The target was a Campylobacter protein containing a plasmid replication protein RepL domain. Its site was a largely helical surface, rich in lysines, with adjoining loops and strand residues.

Target sequence: MELYKSIVSMILGEKKSEIIEFIANNLDDDKRFKYTIKELCDELNISKPTAIETINLLTQKRVIKKIKNGVYQLNI

Starting antibody Fv: VH: EVQLVQSGAEVKKPGASVKVSCKASGYTFTDYPMHWVRQAPGQGLEWIGGIDPEDGETIYRRKFQGRVTMTADTSTSTVYMELSSLRSEDTAVYYCARKYGFYFEYWGQGTLVTVSS VL: DVQVTQSPSSLSASVGDRVTITCRSSQSEEDLDDAIIISWYLHKPGKAPQLLIYEDVKRASGVPDRFSGSGSGTDFTLTISSLQPEDFATYYCMQYIDDLLTFGQGTKVEIK

The two are predicted to dock like this:
């Protein structure tokens, strides 16, 4: 059942929903996402502006917190 | 409507300190970091630093580390920037600007600080 | 110690001209751990800076479509496709990387 994925995709669009899913699926044991913007773009074959906008949105809404370059802490 | 209203012009002598305020309205104050940018006469824009009013965490450009202090008062939705040990080269218009991720869409009107003997 | 160099430092152009301003980071793309993010601002005397372009290529609300941003890596460009009299101003790029913000030195655009 992918109801939440469908809702997120309808609100934010398919590319941003894919990025959010990737973050959720690639957290380490400390709930950290360890990718740079460059690595995220390469991994998902997405444009830099789309990746930046999504990371900005999640950070602005305090869903994630940037700890340092290429390391984001899940903040929910 | 988002508004950033800064305190009035200041004239200071070298060695003094100045404290400029930036009062925010039209949005949830703690949702956005506030940053400071200045422009000296005949010069370009220069980033000074910023503060996250949610937790008071600051970041300062290395050049200003040790001379600048930024604080936030959530009860009045106001950010303050204090610059100490003033020099003539600190004469500038100081702007507050609300940060959204990687850019500044909303700016204060600017505060002229003049440092002269 | 990342530096950002705008080119040219100043220019004069006629109404209707295509104007191109470049913004270059001092570090090579291969030496960077993360992407550089650029925004562009217009600044007129006596006024606060005005956002034109954010996240490299996106036009801010209310900004005419003659303004466009392009570029990637360490090289970015602001283009004004048909210069208008109200475009007389100084233009700044701002670089964001690793929570540090750096303005270019500015490009003064004067209309002939």
């Amino acid at each position: 059942m992918e109801l939440y994925k469908s809702i997120v995709s309808m609100i934010l669009g398919e590319k941003k929903s894919e990025i959010i899913e990737f973050i959720a699926n690639n957290l380490d044991d400390d709930k950290r996402f360890k990718y740079t913007i460059k690595e995220l773009c390469d991994e998902l074959n997405i444009s830099k502006p789309t990746a930046i906008e999504t990371i900005n949105l999640l950070t602005q809404k305090r869903v994630i917190k940037k700890i340092k370059n290429g390391v984001y802490q899940l903040n929910i | 409507e988002v508004q950033l209203v800064q305190s009035g012009a200041e004239v200071k002598k070298p060695g003094a300190s100045v404290k400029v305020s930036c009062k925010a309205s039209g949005y949830t104050f703690t949702d956005y970091p506030m940053h400071w940018v200045r422009q000296a006469p005949g010069q370009g824009l220069e980033w000074i630093g910023g503060i996250d009013p949610e937790d008071g965490e600051t970041i300062y450009r290395r050049k200003f580390q040790g001379r600048v202090t930024m604080t936030a008062d959530t009860s009045t939705s106001t950010v303050y920037m204090e610059l100490s040990s003033l020099r003539s080269e600190d004469t500038a218009v100081y702007y507050c600007a609300r940060k959204y991720g990687f850019y500044f869409e909303y700016w204060g009107q600017g505060t002229l600080v003049t440092v002269s003997s | 110690d990342v530096q950002v160099t705008q080119s040219p430092s100043s220019l004069s152009a006629s109404v209707g001209d295509r104007v191109t301003i470049t913004c270059r980071s001092s570090q090579s793309e291969e030496d960077l751990d993360d992407a550089i993010i650029i925004s562009w601002y217009l600044h007129k005397p006596g006024k606060a800076p005005q956002l034109l372009i954010y996240e490299d290529v996106k036009r801010a609300s209310g900004v005419p479509d003659r303004f466009s941003g392009s570029g990637s890596g360490t090289d970015f460009t602001l283009t004004i496709s048909s210069l208008q009299p109200e475009d007389f101003a100084t233009y700044y790029c701002m670089q964001y990387i690793d929570d540090l913000l750096t303005f270019g030195q500015g490009t003064k655009v004067e209309i002939k």

No assay was run: every structure and outcome here was computed. Numbering is sequential along each chain, and binder residues are marked VH or VL.

In the starting model, VH faced target Asn56, Gln60, Arg62 and Lys65. VL covered target Thr36 to Lys38, Lys48, Glu53 and Asn69, and both chains met target Ile52. This Fv was the first working design.

## Variant 1: VL D33E

The CDR-L1 swap VL D33E ranked worse than the start. VL Asp33 had only grazed target Thr36 and Asn69, yet with the longer glutamate the complex could not be placed confidently. Such faint contacts did not explain the drop. Aspartate stayed.

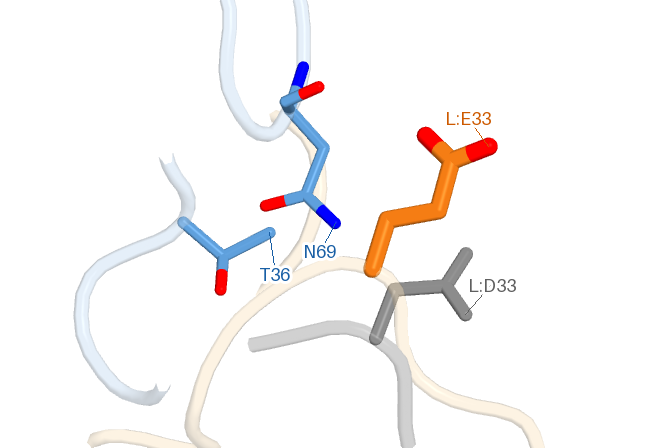
VL D33E beside target Thr36 and Asn69, with the old side chain gray, the new one orange and target residues blue. Here and below, any dashes link polar atoms that lie close in one sampled model; only those that persist from model to model count as bonds in the text.

## Variant 2: VL D34A and VL D56L

Together, VL D34A and VL D56L reduced predicted binding. VL Asp34 had hydrogen-bonded to the backbone of target Ile37 and Lys38, while VL Asp56 in CDR-L2 had formed a salt bridge with target Lys48. Nonpolar side chains can do neither, and no reliable pose emerged. Either swap could have been responsible, and neither was kept.

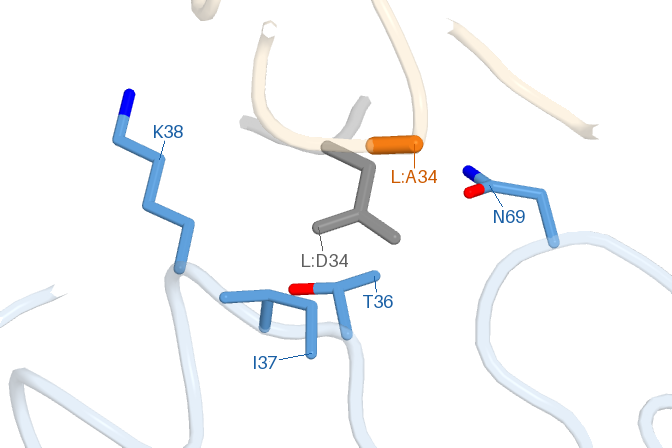
VL D34A laid onto the earlier design's pose, with target Thr36, Ile37, Lys38 and Asn69.

## Variant 3: VL A35F and VL K58R

With VL A35F and VL K58R, the design ranked far better. In CDR-L1, VL Ala35 had touched target Ile37 and Lys48; phenylalanine also reached Lys38 and Cys41. In CDR-L2, VL Arg58 preserved the lysine's salt bridge to target Glu53. Elsewhere, VH Gly101 lost its backbone hydrogen bond to target Asn56, and VL Asp34 its packing against target Asn69.

The ring plausibly filled a nonpolar patch lined partly by lysine carbon chains, although this variant could not separate the two swaps. Both entered the working design.

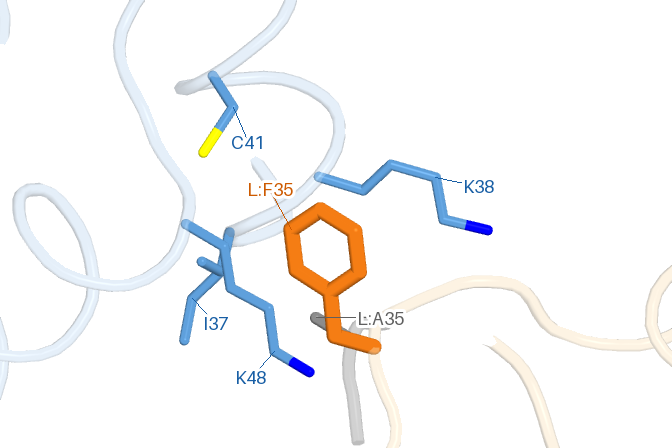
VL A35F with target Ile37, Lys38, Cys41 and Lys48.

## Variant 4: VH Y100L and VL F35E

The pairing of VH Y100L with VL F35E scored far below the working design and was dropped. VH Tyr100 in CDR-H3 had rested against target Gln60, and VL Phe35 on the patch around target Ile37. Glutamate may suit that patch poorly despite the nearby lysines, but both rings went at once and the new pose was uncertain.

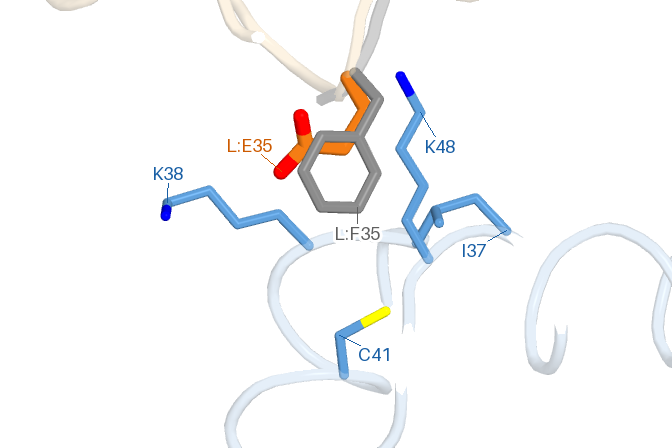
VL F35E with target Ile37, Lys38, Cys41 and Lys48.

## Variant 5: VL D98N

Predicted binding was essentially unchanged by VL D98N in CDR-L3. Asparagine still lay against target Asn69 and added a hydrogen bond to it, while VL Asp33 gained hydrogen bonds with target Thr36 and Asn69. The charge seemed dispensable, and the extra bonds brought no net benefit. VL Asp98 remained.

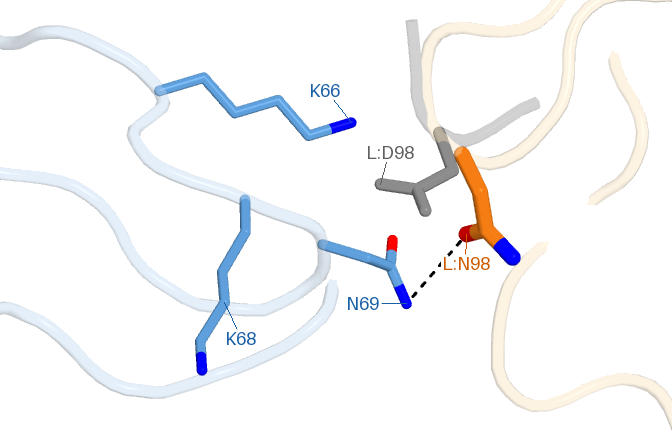
VL D98N with target Lys66, Lys68 and Asn69.

## Variant 6: VH F102N and VL F35P

Combining VH F102N and VL F35P sharply reduced predicted binding. VH Phe102 in CDR-H3 had leaned on target Ile52 and Asn56, and VL Phe35 on the patch around target Ile37. With both rings removed and no dependable pose, the effect of the asparagine itself was unknown. Both swaps were set aside.

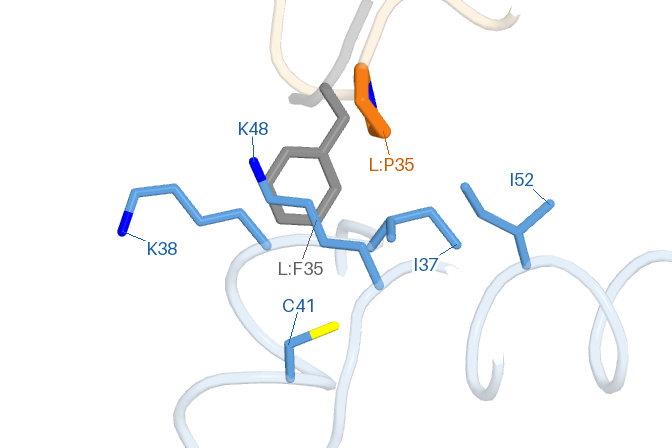
VL F35P with target Ile37, Lys38, Cys41, Lys48 and Ile52.

## Variant 7: VH G101S and VL F35M

VH G101S with VL F35M ranked worse. VH Ser101 hydrogen-bonded to target Asn56, which glycine had only brushed. VL Met35 retained target Lys38, Cys41 and Lys48 but lost Ile37. Target Arg62 traded its salt bridge with VH Asp52 for bridges with VH Asp31 and VH Glu54, and VH Tyr100 came off target Gln60. Lost packing may have outweighed the polar gains, though neither swap was isolated. The working design stood.

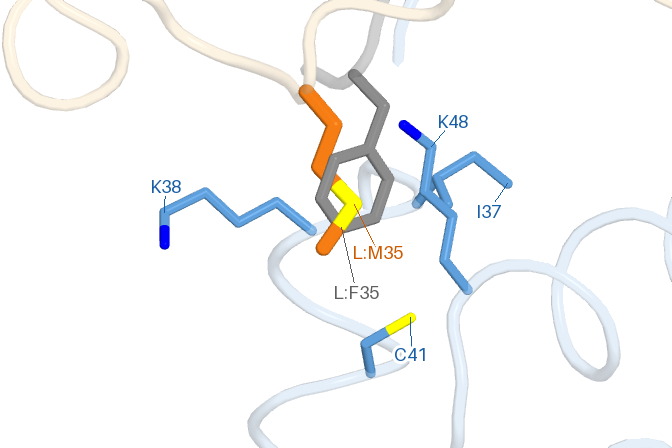
VL F35M with target Ile37, Lys38, Cys41 and Lys48.

## Variant 8: VL F35P

On its own, VL F35P scored far below the working design and was rejected. The ring's contacts with target Ile37, Lys38, Cys41 and Lys48 gave way to an unresolved pose. Proline offers less surface and restricts the backbone, either of which could have hurt CDR-L1. This swap alone could account for the drop in variant 6.

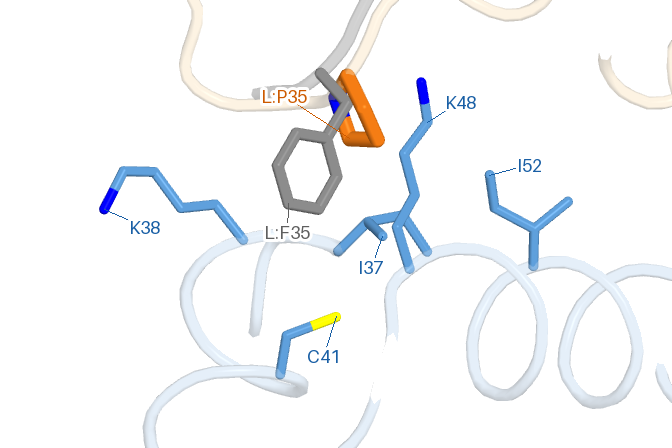
VL F35P with target Ile37, Lys38, Cys41, Lys48 and Ile52.

## Variant 9: VL I97Y

VL I97Y in CDR-L3 improved predicted binding. Isoleucine had made no consistent target contact, and tyrosine only skimmed target Asn69. However, VH Gly101 regained its backbone hydrogen bond to target Asn56, and VL Asp34 settled against target Asn69 again. The benefit may therefore have been indirect, through the seating of nearby loops. VL Tyr97 was carried forward.

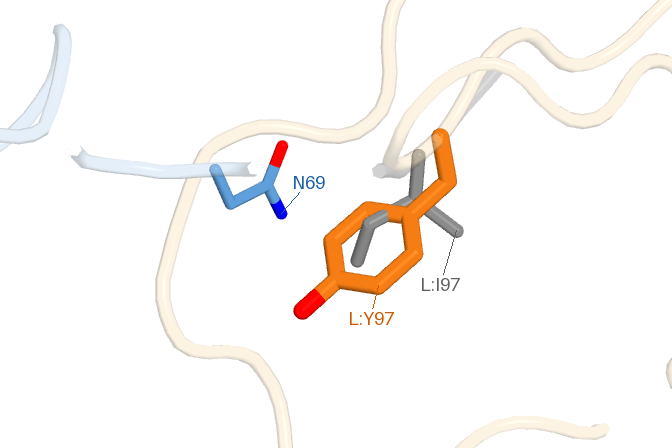
VL I97Y with target Asn69.

## Variant 10: VL F35L

Predicted binding fell with VL F35L. Leucine still met target Ile37, Lys38 and Lys48 but no longer reached Cys41. Hydrophobicity alone seemed insufficient, with the broader aromatic ring probably covering the patch better. VL Phe35 stayed.

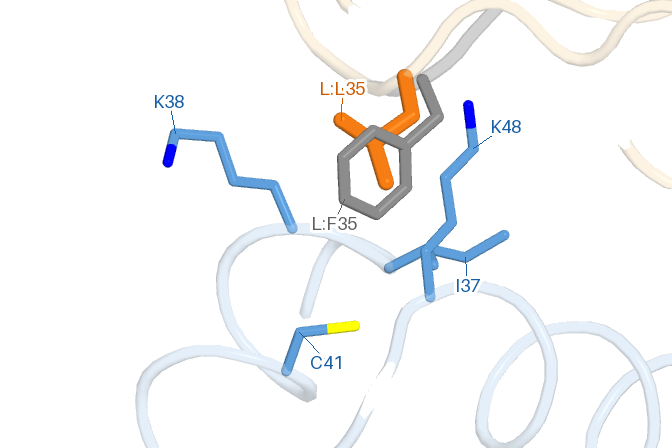
VL F35L with target Ile37, Lys38, Cys41 and Lys48.

## Variant 11: VH F102Q

The swap VH F102Q ranked far better. Phenylalanine had pressed against target Ile52 and Asn56, whereas glutamine hydrogen-bonded to Asn56. The gain came despite lost backbone hydrogen bonds from VH Asp31 to target Gln60 and from VH Gly101 to target Asn56. VL Phe35 also slipped off target Cys41, and VL Glu55 drew near the like-charged target Glu53. An amide partner apparently suited the target's asparagine better than a ring did. VH Gln102 joined the working design.

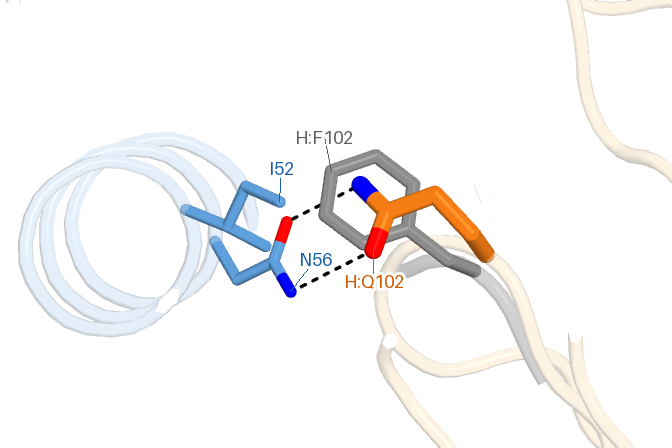
VH F102Q with target Ile52 and Asn56.

## Variant 12: VL D33F

VL D33F scored below the working design. By this stage VL Asp33 hydrogen-bonded to target Asn69; with phenylalanine, there was a backbone hydrogen bond to target Thr36 instead. VL Phe35 recovered target Cys41 and VL Asp99 gained a salt bridge to target Lys66, but these did not compensate. A short polar side chain seemed the better fit, and aspartate was retained.

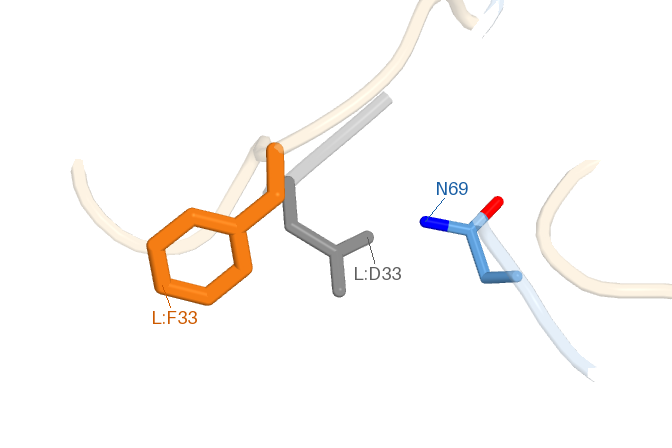
VL D33F with target Asn69.

## Variant 13: VH Q102R and VL R58W

Predicted binding was greatly reduced by VH Q102R with VL R58W. VH Arg102 still hydrogen-bonded to target Asn56 but brought positive charge close to target Lys66. VL Trp58 gave up the salt bridge to target Glu53 and lay against target Pro49. Repulsion, the missing ion pair or both could explain the loss. Neither swap was adopted.

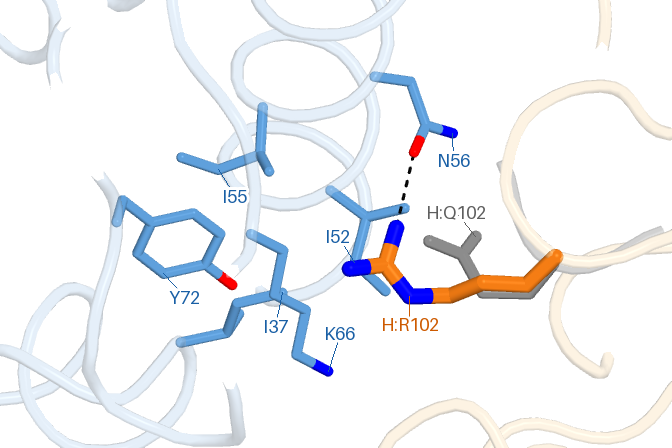
VH Q102R with target Ile37, Ile52, Ile55, Asn56, Lys66 and Tyr72.

## Variant 14: VH E54D

VH E54D in CDR-H2 scored about level with the working design. Both acids rested against target Arg62, suggesting that this contact tolerated a shorter side chain. VH Glu54 was left in place.

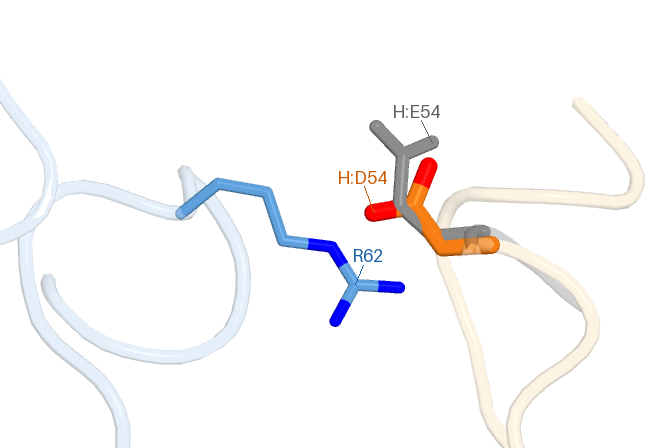
VH E54D with target Arg62.

## Variant 15: VL D33E and VL F35P

VL D33E plus VL F35P ranked worse and was not kept. VL Glu33 lost the hydrogen bond to target Asn69. VL Pro35 touched target Ile37 and Lys48 but not Lys38, and the intervening VL Asp34 lost its bond to that lysine's backbone. Each swap had scored poorly alone in an earlier design, so both may have contributed.

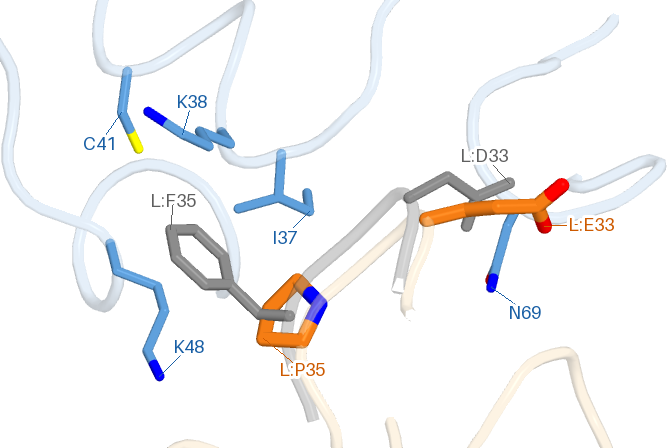
VL F35P and VL D33E with target Ile37, Lys38, Cys41, Lys48 and Asn69.

## Variant 16: VL D34Q

VL D34Q was expected to hurt binding severely. Aspartate had nestled against target Thr36, Ile37 and Asn69 while bonding to the backbone of Ile37 and Lys38. Glutamine engaged only target Asn69, through packing and a hydrogen bond, and VL Asp98 lost its hold on that residue. A new salt bridge from VL Asp99 to target Lys66 did not offset this. The short carboxylate probably capped exposed backbone amides at the start of a target helix, a role poorly suited to a longer, neutral side chain. VL Asp34 stayed.

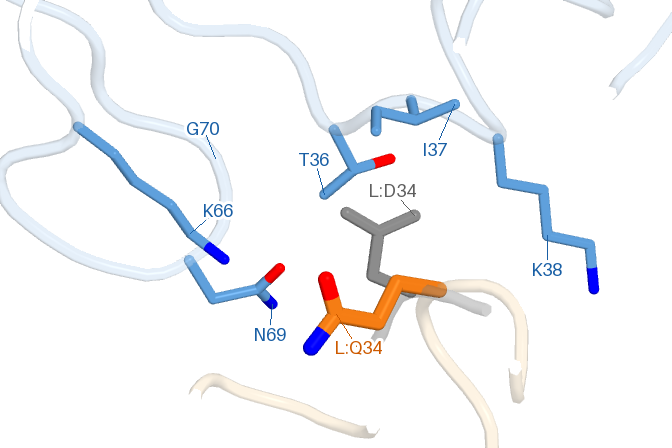
VL D34Q with target Thr36, Ile37, Lys38, Lys66, Asn69 and Gly70.

## The final design

Variant 11 was the best overall and ranked far above the start, with a confidently predicted interface. It carried VL A35F, VL K58R, VL I97Y and VH F102Q.

Final sequence: VH: EVQLVQSGAEVKKPGASVKVSCKASGYTFTDYPMHWVRQAPGQGLEWIGGIDPEDGETIYRRKFQGRVTMTADTSTSTVYMELSSLRSEDTAVYYCARKYGQYFEYWGQGTLVTVSS VL: DVQVTQSPSSLSASVGDRVTITCRSSQSEEDLDDFIIISWYLHKPGKAPQLLIYEDVRRASGVPDRFSGSGSGTDFTLTISSLQPEDFATYYCMQYYDDLLTFGQGTKVEIK

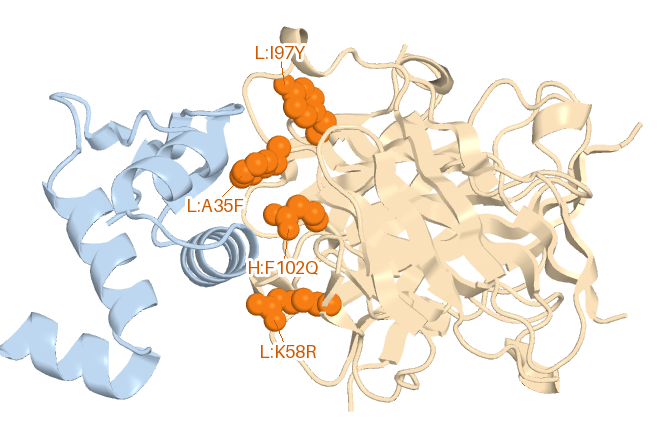
The whole final complex, with the target pale blue, the binder pale orange and side chains that differ from the start as orange spheres.

## What the target wanted

In CDR-L1, the predictions favored VL Asp33 beside target Asn69, VL Asp34 against the backbone of target Ile37 and Lys38, and the aromatic VL Phe35 across target Ile37, Lys38 and Lys48. They also favored a neutral amide, VH Gln102, opposite target Asn56, and VL Tyr97 at the edge of the interface.

Complementary charges surrounded these contacts. VL Asp56 paired with target Lys48, VL Arg58 with target Glu53, VH Asp52 with target Arg62, and VH Asp55 and VH Glu57 with target Lys65, although none of these positions was varied alone. The conservative swaps VH E54D and VL D98N made little predicted difference.

The predictions argued against longer or bulkier replacements for VL Asp33 and VL Asp34, and against leucine or proline in place of VL Phe35. Paired swaps suggested, less firmly, avoiding glutamate or methionine there, positive charge near target Lys66, and nonpolar replacements for the CDR-L2 salt bridges.